Client: What surface does this nanobody cover on its target, a cytoplasmic protein from Bacillales?

Target: MEQQMDQLYPAIAEHVLDMIPEDEWYEIYLYAEILDGSREVYFYFNTSENEDFIYSHDIPEEYNVSEKIYDDLLLELQEKFNELRKIFIENGQEPWTNLTLILRYPGKIKIHYDYEDVINSSISSTERQMIFEYQFLGLLPQNERNRKFVQDYVNSKNK

Starting binder: QVQLQESGGGLVQAGGSLRLSCAASGSSIEDASLGWYRQAPGKQRELVAHSTLFGSTNYADSVKGRFTISRDNAKNTVYLQMNSLKPEDTAVYYCNALRLSWYGPPIDYWGQGTQVTVSS

Predicted complex (target, then binder):
């Protein structure tokens, strides 16, 4: 198990870096949600020159990259995370439902597995993304209803 | 378990400055997202300033350019420098740390708060 993961983590990191059309990335915060019937992967990165985070699905527009090329790379990345989930299953481990992967230039990696039942959650996929953005990046939604949702979520965790 | 303790609050005249400190104990802030929040009377707690695990920052529009969050991992402390203070900045200020764990969701830790009062 550890040997398989030791090979897969660098492959995932290299693939994410290949998806970023800049050489001067600084921080990367990635969310992966891999289920039997669905896969969702996105990330945010900044550079040493600009701390503002760029959303991965905006890469085609921000960098004038083909959407088809981006989508193909994204599908390959999703497959690598599916391989990671299969390693857990094949080794008799409880499969994670989602994870957070954090990269720091030049190569520090942190990974955090979460097992929450996201299918039966009252919190939608979009709401989970807003929570991720808030918790790791300090970003609040511009929409007042969504901002209240995130703030209420944070306040409920205090009690 | 992480414990957070704020200090540095007080009474200050409009246009003045304060520096808040939040000392952490029980675990390192090195692996934590850090935030400063405030709650004015009758209002909800709002995010004022945030630092990612690696020190990138984000601010509420109302304080951008006036407030600066910083961290000192060696002292296990997070700071909020507040300049050009306004009466609207009067609130209880809370320190927050979101720490990654090996298993389960990230864990939030909160301080008890420190009062900041800005007189006109």
């Amino acid at each position: 198990m550890e040997q398989q993961m030791d090979q897969l983590y660098p492959a995932i990191a290299e693939h994410v870096l290949d998806m970023i059309p800049e050489d001067e990335w600084y921080e990367i915060y990635l969310y992966a949600e891999i289920l039997d019937g669905s896969r969702e992967v996105y990330f945010y990165f900044n550079t040493s020159e600009n701390e503002d985070f760029i959303y991965s699905h905006d890469i085609p527009e921000e960098y004038n990259v083909s959407e088809k090329i981006y989508d193909d790379l994204l599908l390959e990345l999703q497959e690598k995370f599916n391989e990671l989930r299969k390693i857990f299953i094949e080794n008799g481990q409880e499969p994670w439902t989602n994870l957070t992967l954090i990269l720091r230039y030049p190569g520090k990696i942190k990974i955090h597995y979460d097992y929450e039942d996201v299918i039966n959650s009252s919190i939608s996929s979009t709401e989970r993304q807003m929570i991720f953005e808030y918790q790791f990046l300090g970003l609040l939604p511009q929409n007042e209803r969504n901002r209240k949702f995130v703030q209420d979520y944070v306040n409920s965790k205090n009690k | 378990q992480v414990q957070l303790q704020e200090s540095g609050g007080g009474l200050v005249q409009a246009g003045g400055s304060l520096r808040l400190s939040c000392a952490a104990s029980g675990s390192s802030i090195e692996d934590a997202s850090l935030g400063w929040y405030r709650q004015a009377p009758g209002k909800q707690r709002e995010l004022v300033a945030h630092s990612t695990l690696f020190g990138s920052t984000n601010y509420a529009d109302s304080v951008k350019g006036r407030f600066t969050i910083s961290r000192d991992n060696a002292k296990n402390t997070v700071y909020l420098q507040m300049n050009s203070l306004k009466p609207e900045d009067t609130a209880v200020y809370y320190c927050n740390a979101l720490r990654l764990s090996w298993y389960g969701p990230p864990i939030d830790y909160w301080g008890q708060g420190t009062q900041v009062t800005v007189s006109s």

Consultant: It spans a set of strands and the neighboring helices. Binder CDR2 lies by target E27, Y29 and F53, CDR3 reaches target H112 and F136, and the framework meets target Y134 and V154. Numbering is sequential along each chain, not an antibody scheme. All structures and binding outcomes here are predicted rather than measured.

Client: Binder N58 hydrogen-bonds to the backbone of target G138. What does N58D do?

Consultant: Predicted affinity falls. The aspartate only grazes target L137, G138 and L139, and nearby CDR2 packing loosens. Asparagine can donate a hydrogen bond to a backbone carbonyl and aspartate cannot, which probably explains the loss.

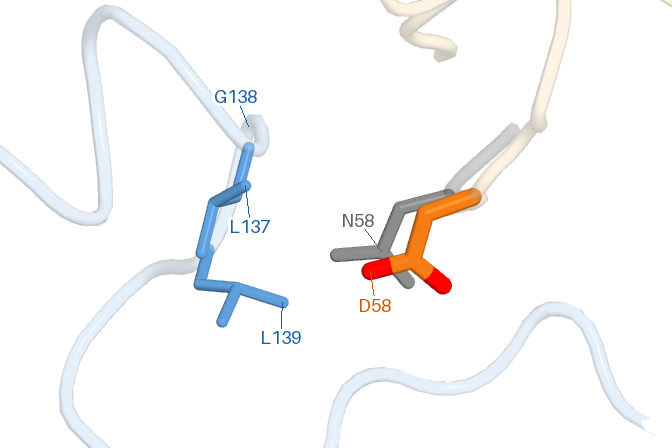
N58D near target L137, G138 and L139, with the old side chain gray, the new one orange and target residues blue. Dashes in these pictures mark polar contacts in a single prediction; the description keeps to bonds found in a majority of the models.

Client: And H50V? Binder H50 hydrogen-bonds to the backbone of target Q135 and G138 and rests against L137 and G138.

Consultant: Predicted affinity decreases sharply, and no reliable pose emerges. Valine is shorter and has no polar side-chain atoms, so it presumably cannot replace the histidine's hold on that backbone.

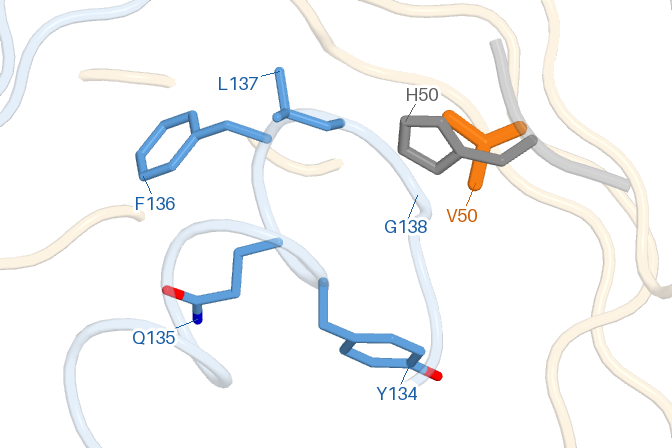
H50V beside target Y134 through G138.

Client: Binder S33, in CDR1, hardly reaches target Q135 and F136. How does S33I fare?

Consultant: It is expected to be a much stronger binder and becomes the reference. Isoleucine packs against target F136, likely filling space that serine leaves open beside the ring. Binder L53 also gains a backbone hydrogen bond to target Y29, and binder Y103 meets target F88.

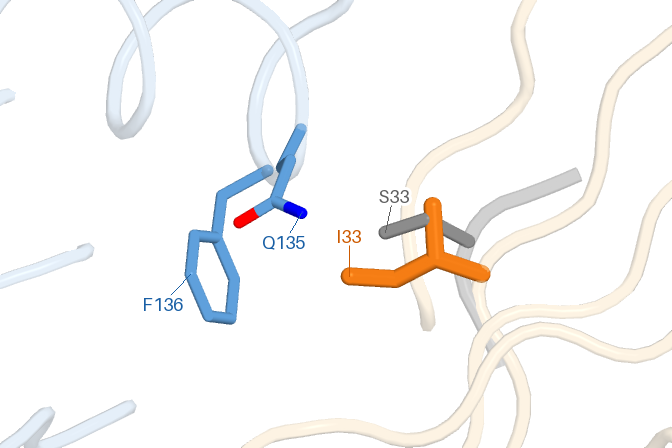
S33I with target Q135 and F136.

Client: What about I33F+S56I? Binder I33 leans on target F136, while binder S56 hydrogen-bonds to target E27 and N46 and lies against E51 and F53.

Consultant: Predicted affinity falls steeply. Binder F33 touches target Y29, I102 and F136, while binder I56 packs on target E27, E51 and F53 without the serine's hydrogen bonds. Crowding by the ring or loss of the hydroxyl could be responsible; the pair cannot tell us which.

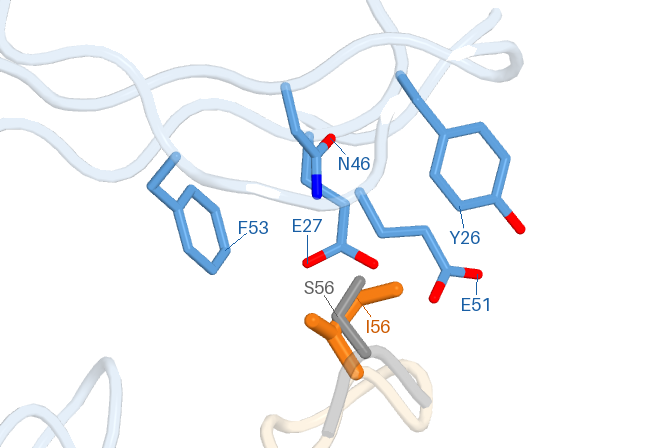
S56I among target E27, N46, E51 and F53.

Client: In CDR3, binder L100 sits against target F136, and binder P105 just brushes target H112 and D114. What happens with L100A+P105L?

Consultant: The pair is expected to reduce affinity greatly, and the model gives no trustworthy pose. Alanine may leave a gap at target F136, or removing proline may loosen the loop, but neither edit is isolated.

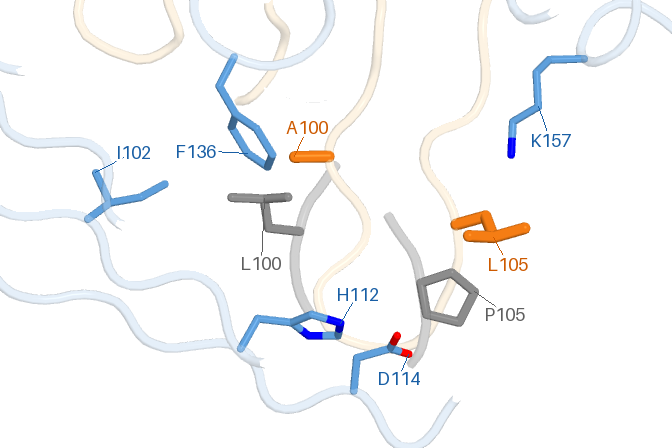
L100A+P105L near target H112, D114 and F136.

Client: Binder G55 makes only glancing contact with target E51. How about G55V?

Consultant: This design is expected to be a far weaker binder. Valine picks up packing on target Y26, so the contacts don't explain it. The CDR2 turn may need a backbone shape that glycine adopts easily and valine resists.

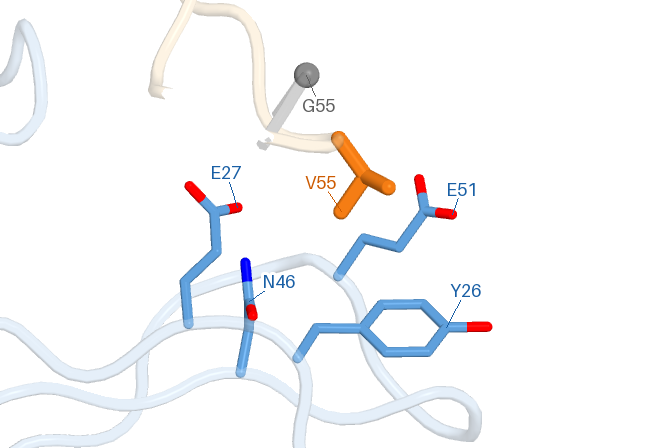
G55V near target Y26, E27, N46 and E51, with the old binder superimposed on the new pose.

Client: Binder P106 rests on target H112. What does P106I give?

Consultant: Predicted affinity is essentially unchanged. Isoleucine keeps that contact and adds target F136, while binder Y37 loses its hydrogen bond to target Y134. Extra packing here seems to bring no net benefit.

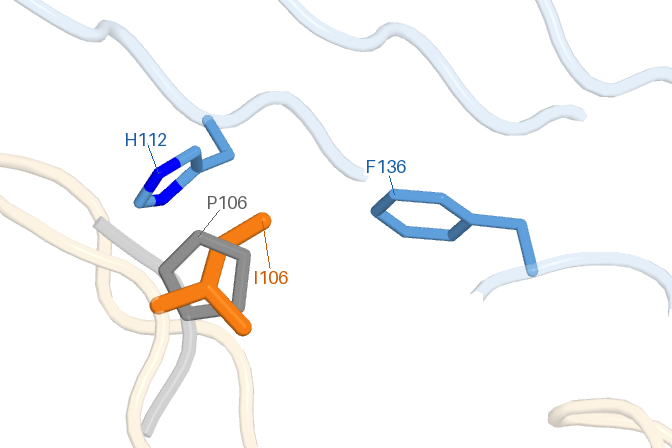
P106I with target H112 and F136.

Client: And W102E? Binder W102 packs against target I111 and pairs backbone to backbone with target Y113.

Consultant: Predicted affinity rises, and this becomes the reference, with S33I retained. Glutamate keeps the backbone pairing but gives up the packing, and binder S56 gains a backbone hydrogen bond to target E27. The local contacts offer no clear reason; perhaps the loop settles more easily without the bulky ring.

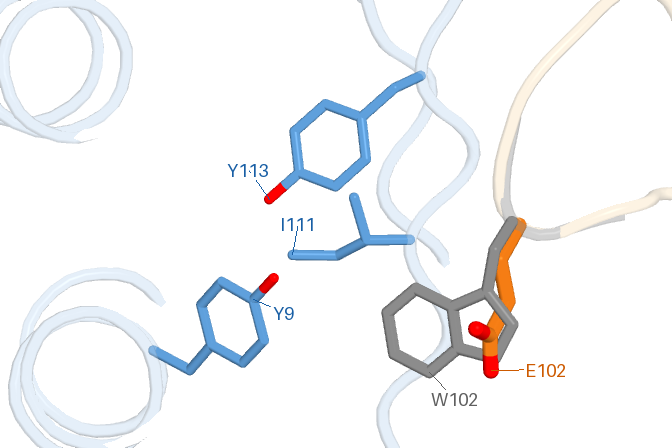
W102E beside target Y9, I111 and Y113.

Client: What of S56T+P106L? Binder S56 bonds to target E27 and N46 and touches E51 and F53, and binder P106 still lies on target H112.

Consultant: Predicted affinity holds about level. Threonine keeps the side-chain hydrogen bonds and leucine adds target F136, though binder T57 loses its bonds to target E51. The retained hydroxyl may be why the change is tolerated.

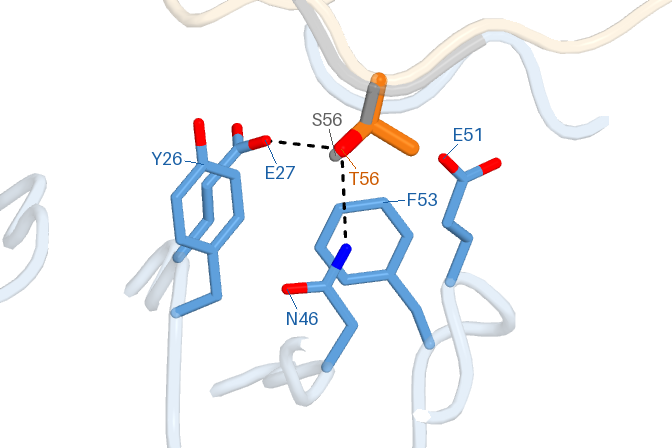
S56T among target E27, N46, E51 and F53.

Client: In the reference, binder D31 only skims target K110, and binder I33 packs against target F136. What does D31I+I33V do?

Consultant: Predicted affinity drops a long way, with no dependable pose. Valine may be too short to fill the space by target F136, or isoleucine may sit poorly beside the charged target K110. The blame cannot be divided.

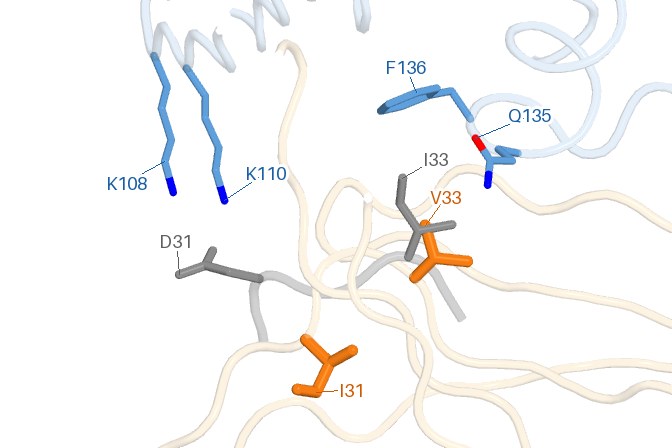
D31I+I33V near target K110, Q135 and F136, with the variant superimposed on the earlier design's pose.

Client: How does P106K do, putting a charge where the binder's proline meets target H112?

Consultant: Expected affinity stays much the same. Lysine packs against target H112 and F136 and forms a salt bridge with D114. An exposed ion pair often barely repays the water it displaces, and this position appears tolerant of quite different side chains.

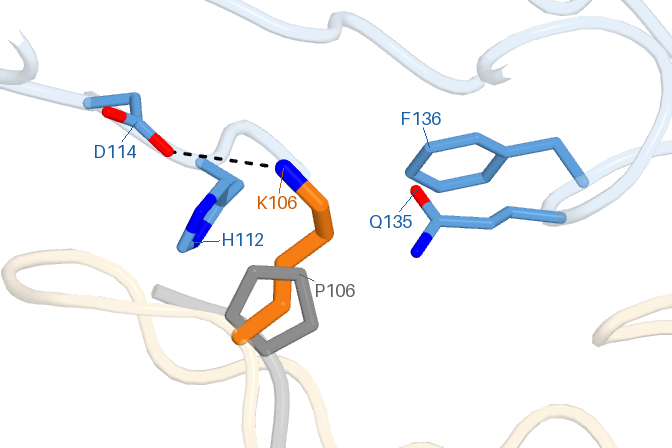
P106K with target H112, D114 and F136.

Client: And S56T alone, at the binder serine that bonds to target E27 and N46?

Consultant: There is no appreciable change in predicted affinity. Threonine again keeps those side-chain bonds, while backbone bonds to target Y26 and E27 disappear, as do binder T57's bonds to target E51. Those lost contacts seem dispensable in this setting.

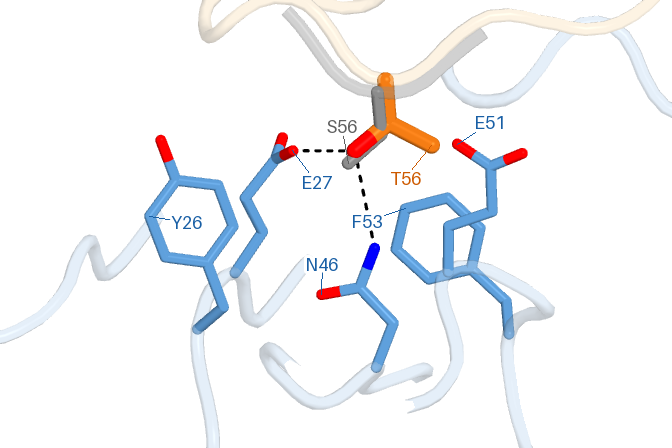
S56T beside target E27, N46, E51 and F53.

Client: Binder G104 hydrogen-bonds through its backbone to target H112 and Y113. What follows from G104D?

Consultant: Predicted affinity is about the same. Aspartate loses those bonds and scarcely touches target H112. Binder E102 now packs against target I111 and binder Y103 leaves target Y115, so the loop may be adjusting to compensate.

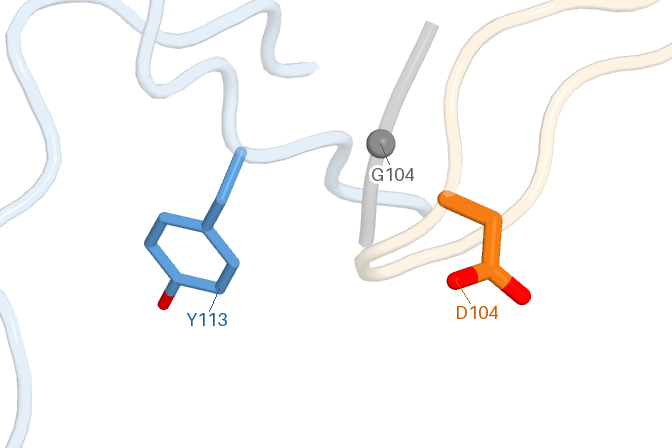
G104D next to target Y113.

Client: What about F54Y+G104Y? Binder F54 lies against target E27, I102, R104 and K108, with a backbone bond to Y26, and binder G104 has its bonds to target H112 and Y113.

Consultant: The design is expected to bind about as well as the reference. Binder Y54 occupies much the same site, trading target K108 for K110. Binder Y104 loses the glycine's bonds, as aspartate does. Both edits look tolerated, though opposing effects could cancel.

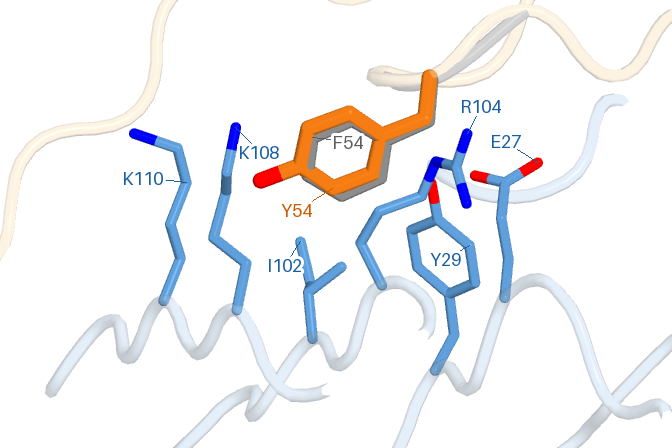
F54Y among target E27, I102, R104, K108 and K110.

Client: And F54Y+S101P? Binder F54 starts from those same contacts, and the backbone of binder S101 hydrogen-bonds to target H112.

Consultant: This pair is expected to enhance affinity, and it becomes the reference. Binder Y54 adds a backbone bond to target E27, while binder P101 keeps the bond to target H112 and also packs against it. Proline may steady CDR3 in its bound shape. F54Y brings no gain alongside G104Y, which points toward the proline, but neither edit appears alone.

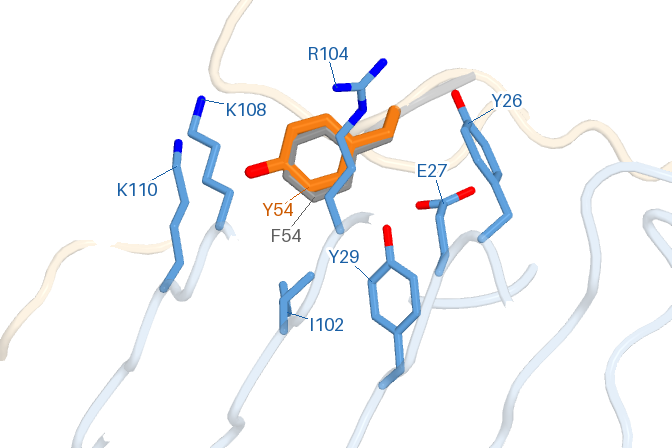
F54Y with target Y26, E27, I102, R104 and K108.

Client: Binder E102 meets target Y113 backbone to backbone. What does E102L do?

Consultant: Predicted affinity barely moves. Leucine keeps the pairing and packs on target I111 and Y113, while binder D31 loses a salt bridge to target K110. The gain from W102E therefore probably owes more to removing tryptophan than to adding charge.

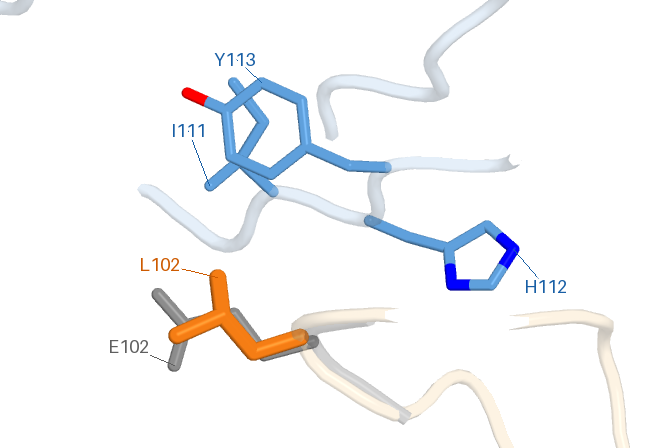
E102L beside target I111, H112 and Y113.

Client: How about S56R? The binder's serine bonds to target E27 and N46 and rests on F53.

Consultant: Predicted affinity decreases. Arginine forms a salt bridge with target E27 but loses the serine's hydrogen bonds, and the pose shifts, costing framework contacts with target Y134 and D152. Since threonine is tolerated, the site probably suits a small hydroxyl side chain better than a long charged one.

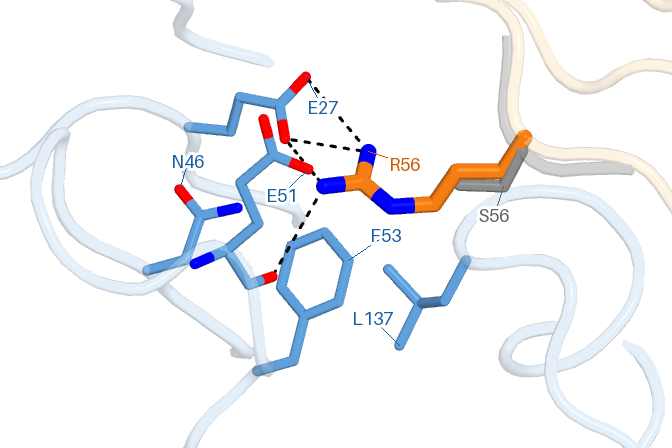
S56R near target E27, N46 and F53, with the old binder superimposed on the new pose.

Client: Which design comes out best overall?

Consultant: The one carrying S33I+F54Y+S101P+W102E. It is expected to be a much stronger binder than the start, and its interface is modelled with confidence.

Its sequence: QVQLQESGGGLVQAGGSLRLSCAASGSSIEDAILGWYRQAPGKQRELVAHSTLYGSTNYADSVKGRFTISRDNAKNTVYLQMNSLKPEDTAVYYCNALRLPEYGPPIDYWGQGTQVTVSS

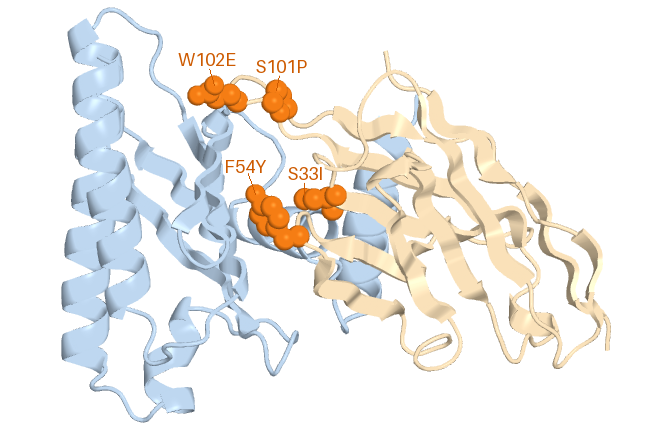
The whole final complex, with the target pale blue, the binder pale orange and side chains that differ from the start as orange spheres.

Client: So what does this target want from a binder?

Consultant: The predictions favor hydrophobic cover for target F136, with isoleucine at binder 33 and the leucines at 98 and 100 alongside. They favor polar partners for the backbone from target Q135 to G138, supplied by binder H50 and N58. In CDR2 they favor an aromatic ring at 54 against target I102 and R104, glycine at 55, and serine or threonine at 56 facing target E27 and N46. Along target H112 and Y113, they favor backbone pairing from CDR3, with glutamate or leucine rather than tryptophan at binder 102, and possibly proline at 101. Binder 104 and 106 tolerate varied side chains without a predicted gain.

They argue against valine at binder 50 or 55, aspartate at 58 and arginine at 56. Shrinking binder L100, or replacing I33 or D31, also looks risky, though that evidence comes only from paired edits. An added salt bridge or hydrophobic contact is not enough by itself to raise predicted affinity on this surface.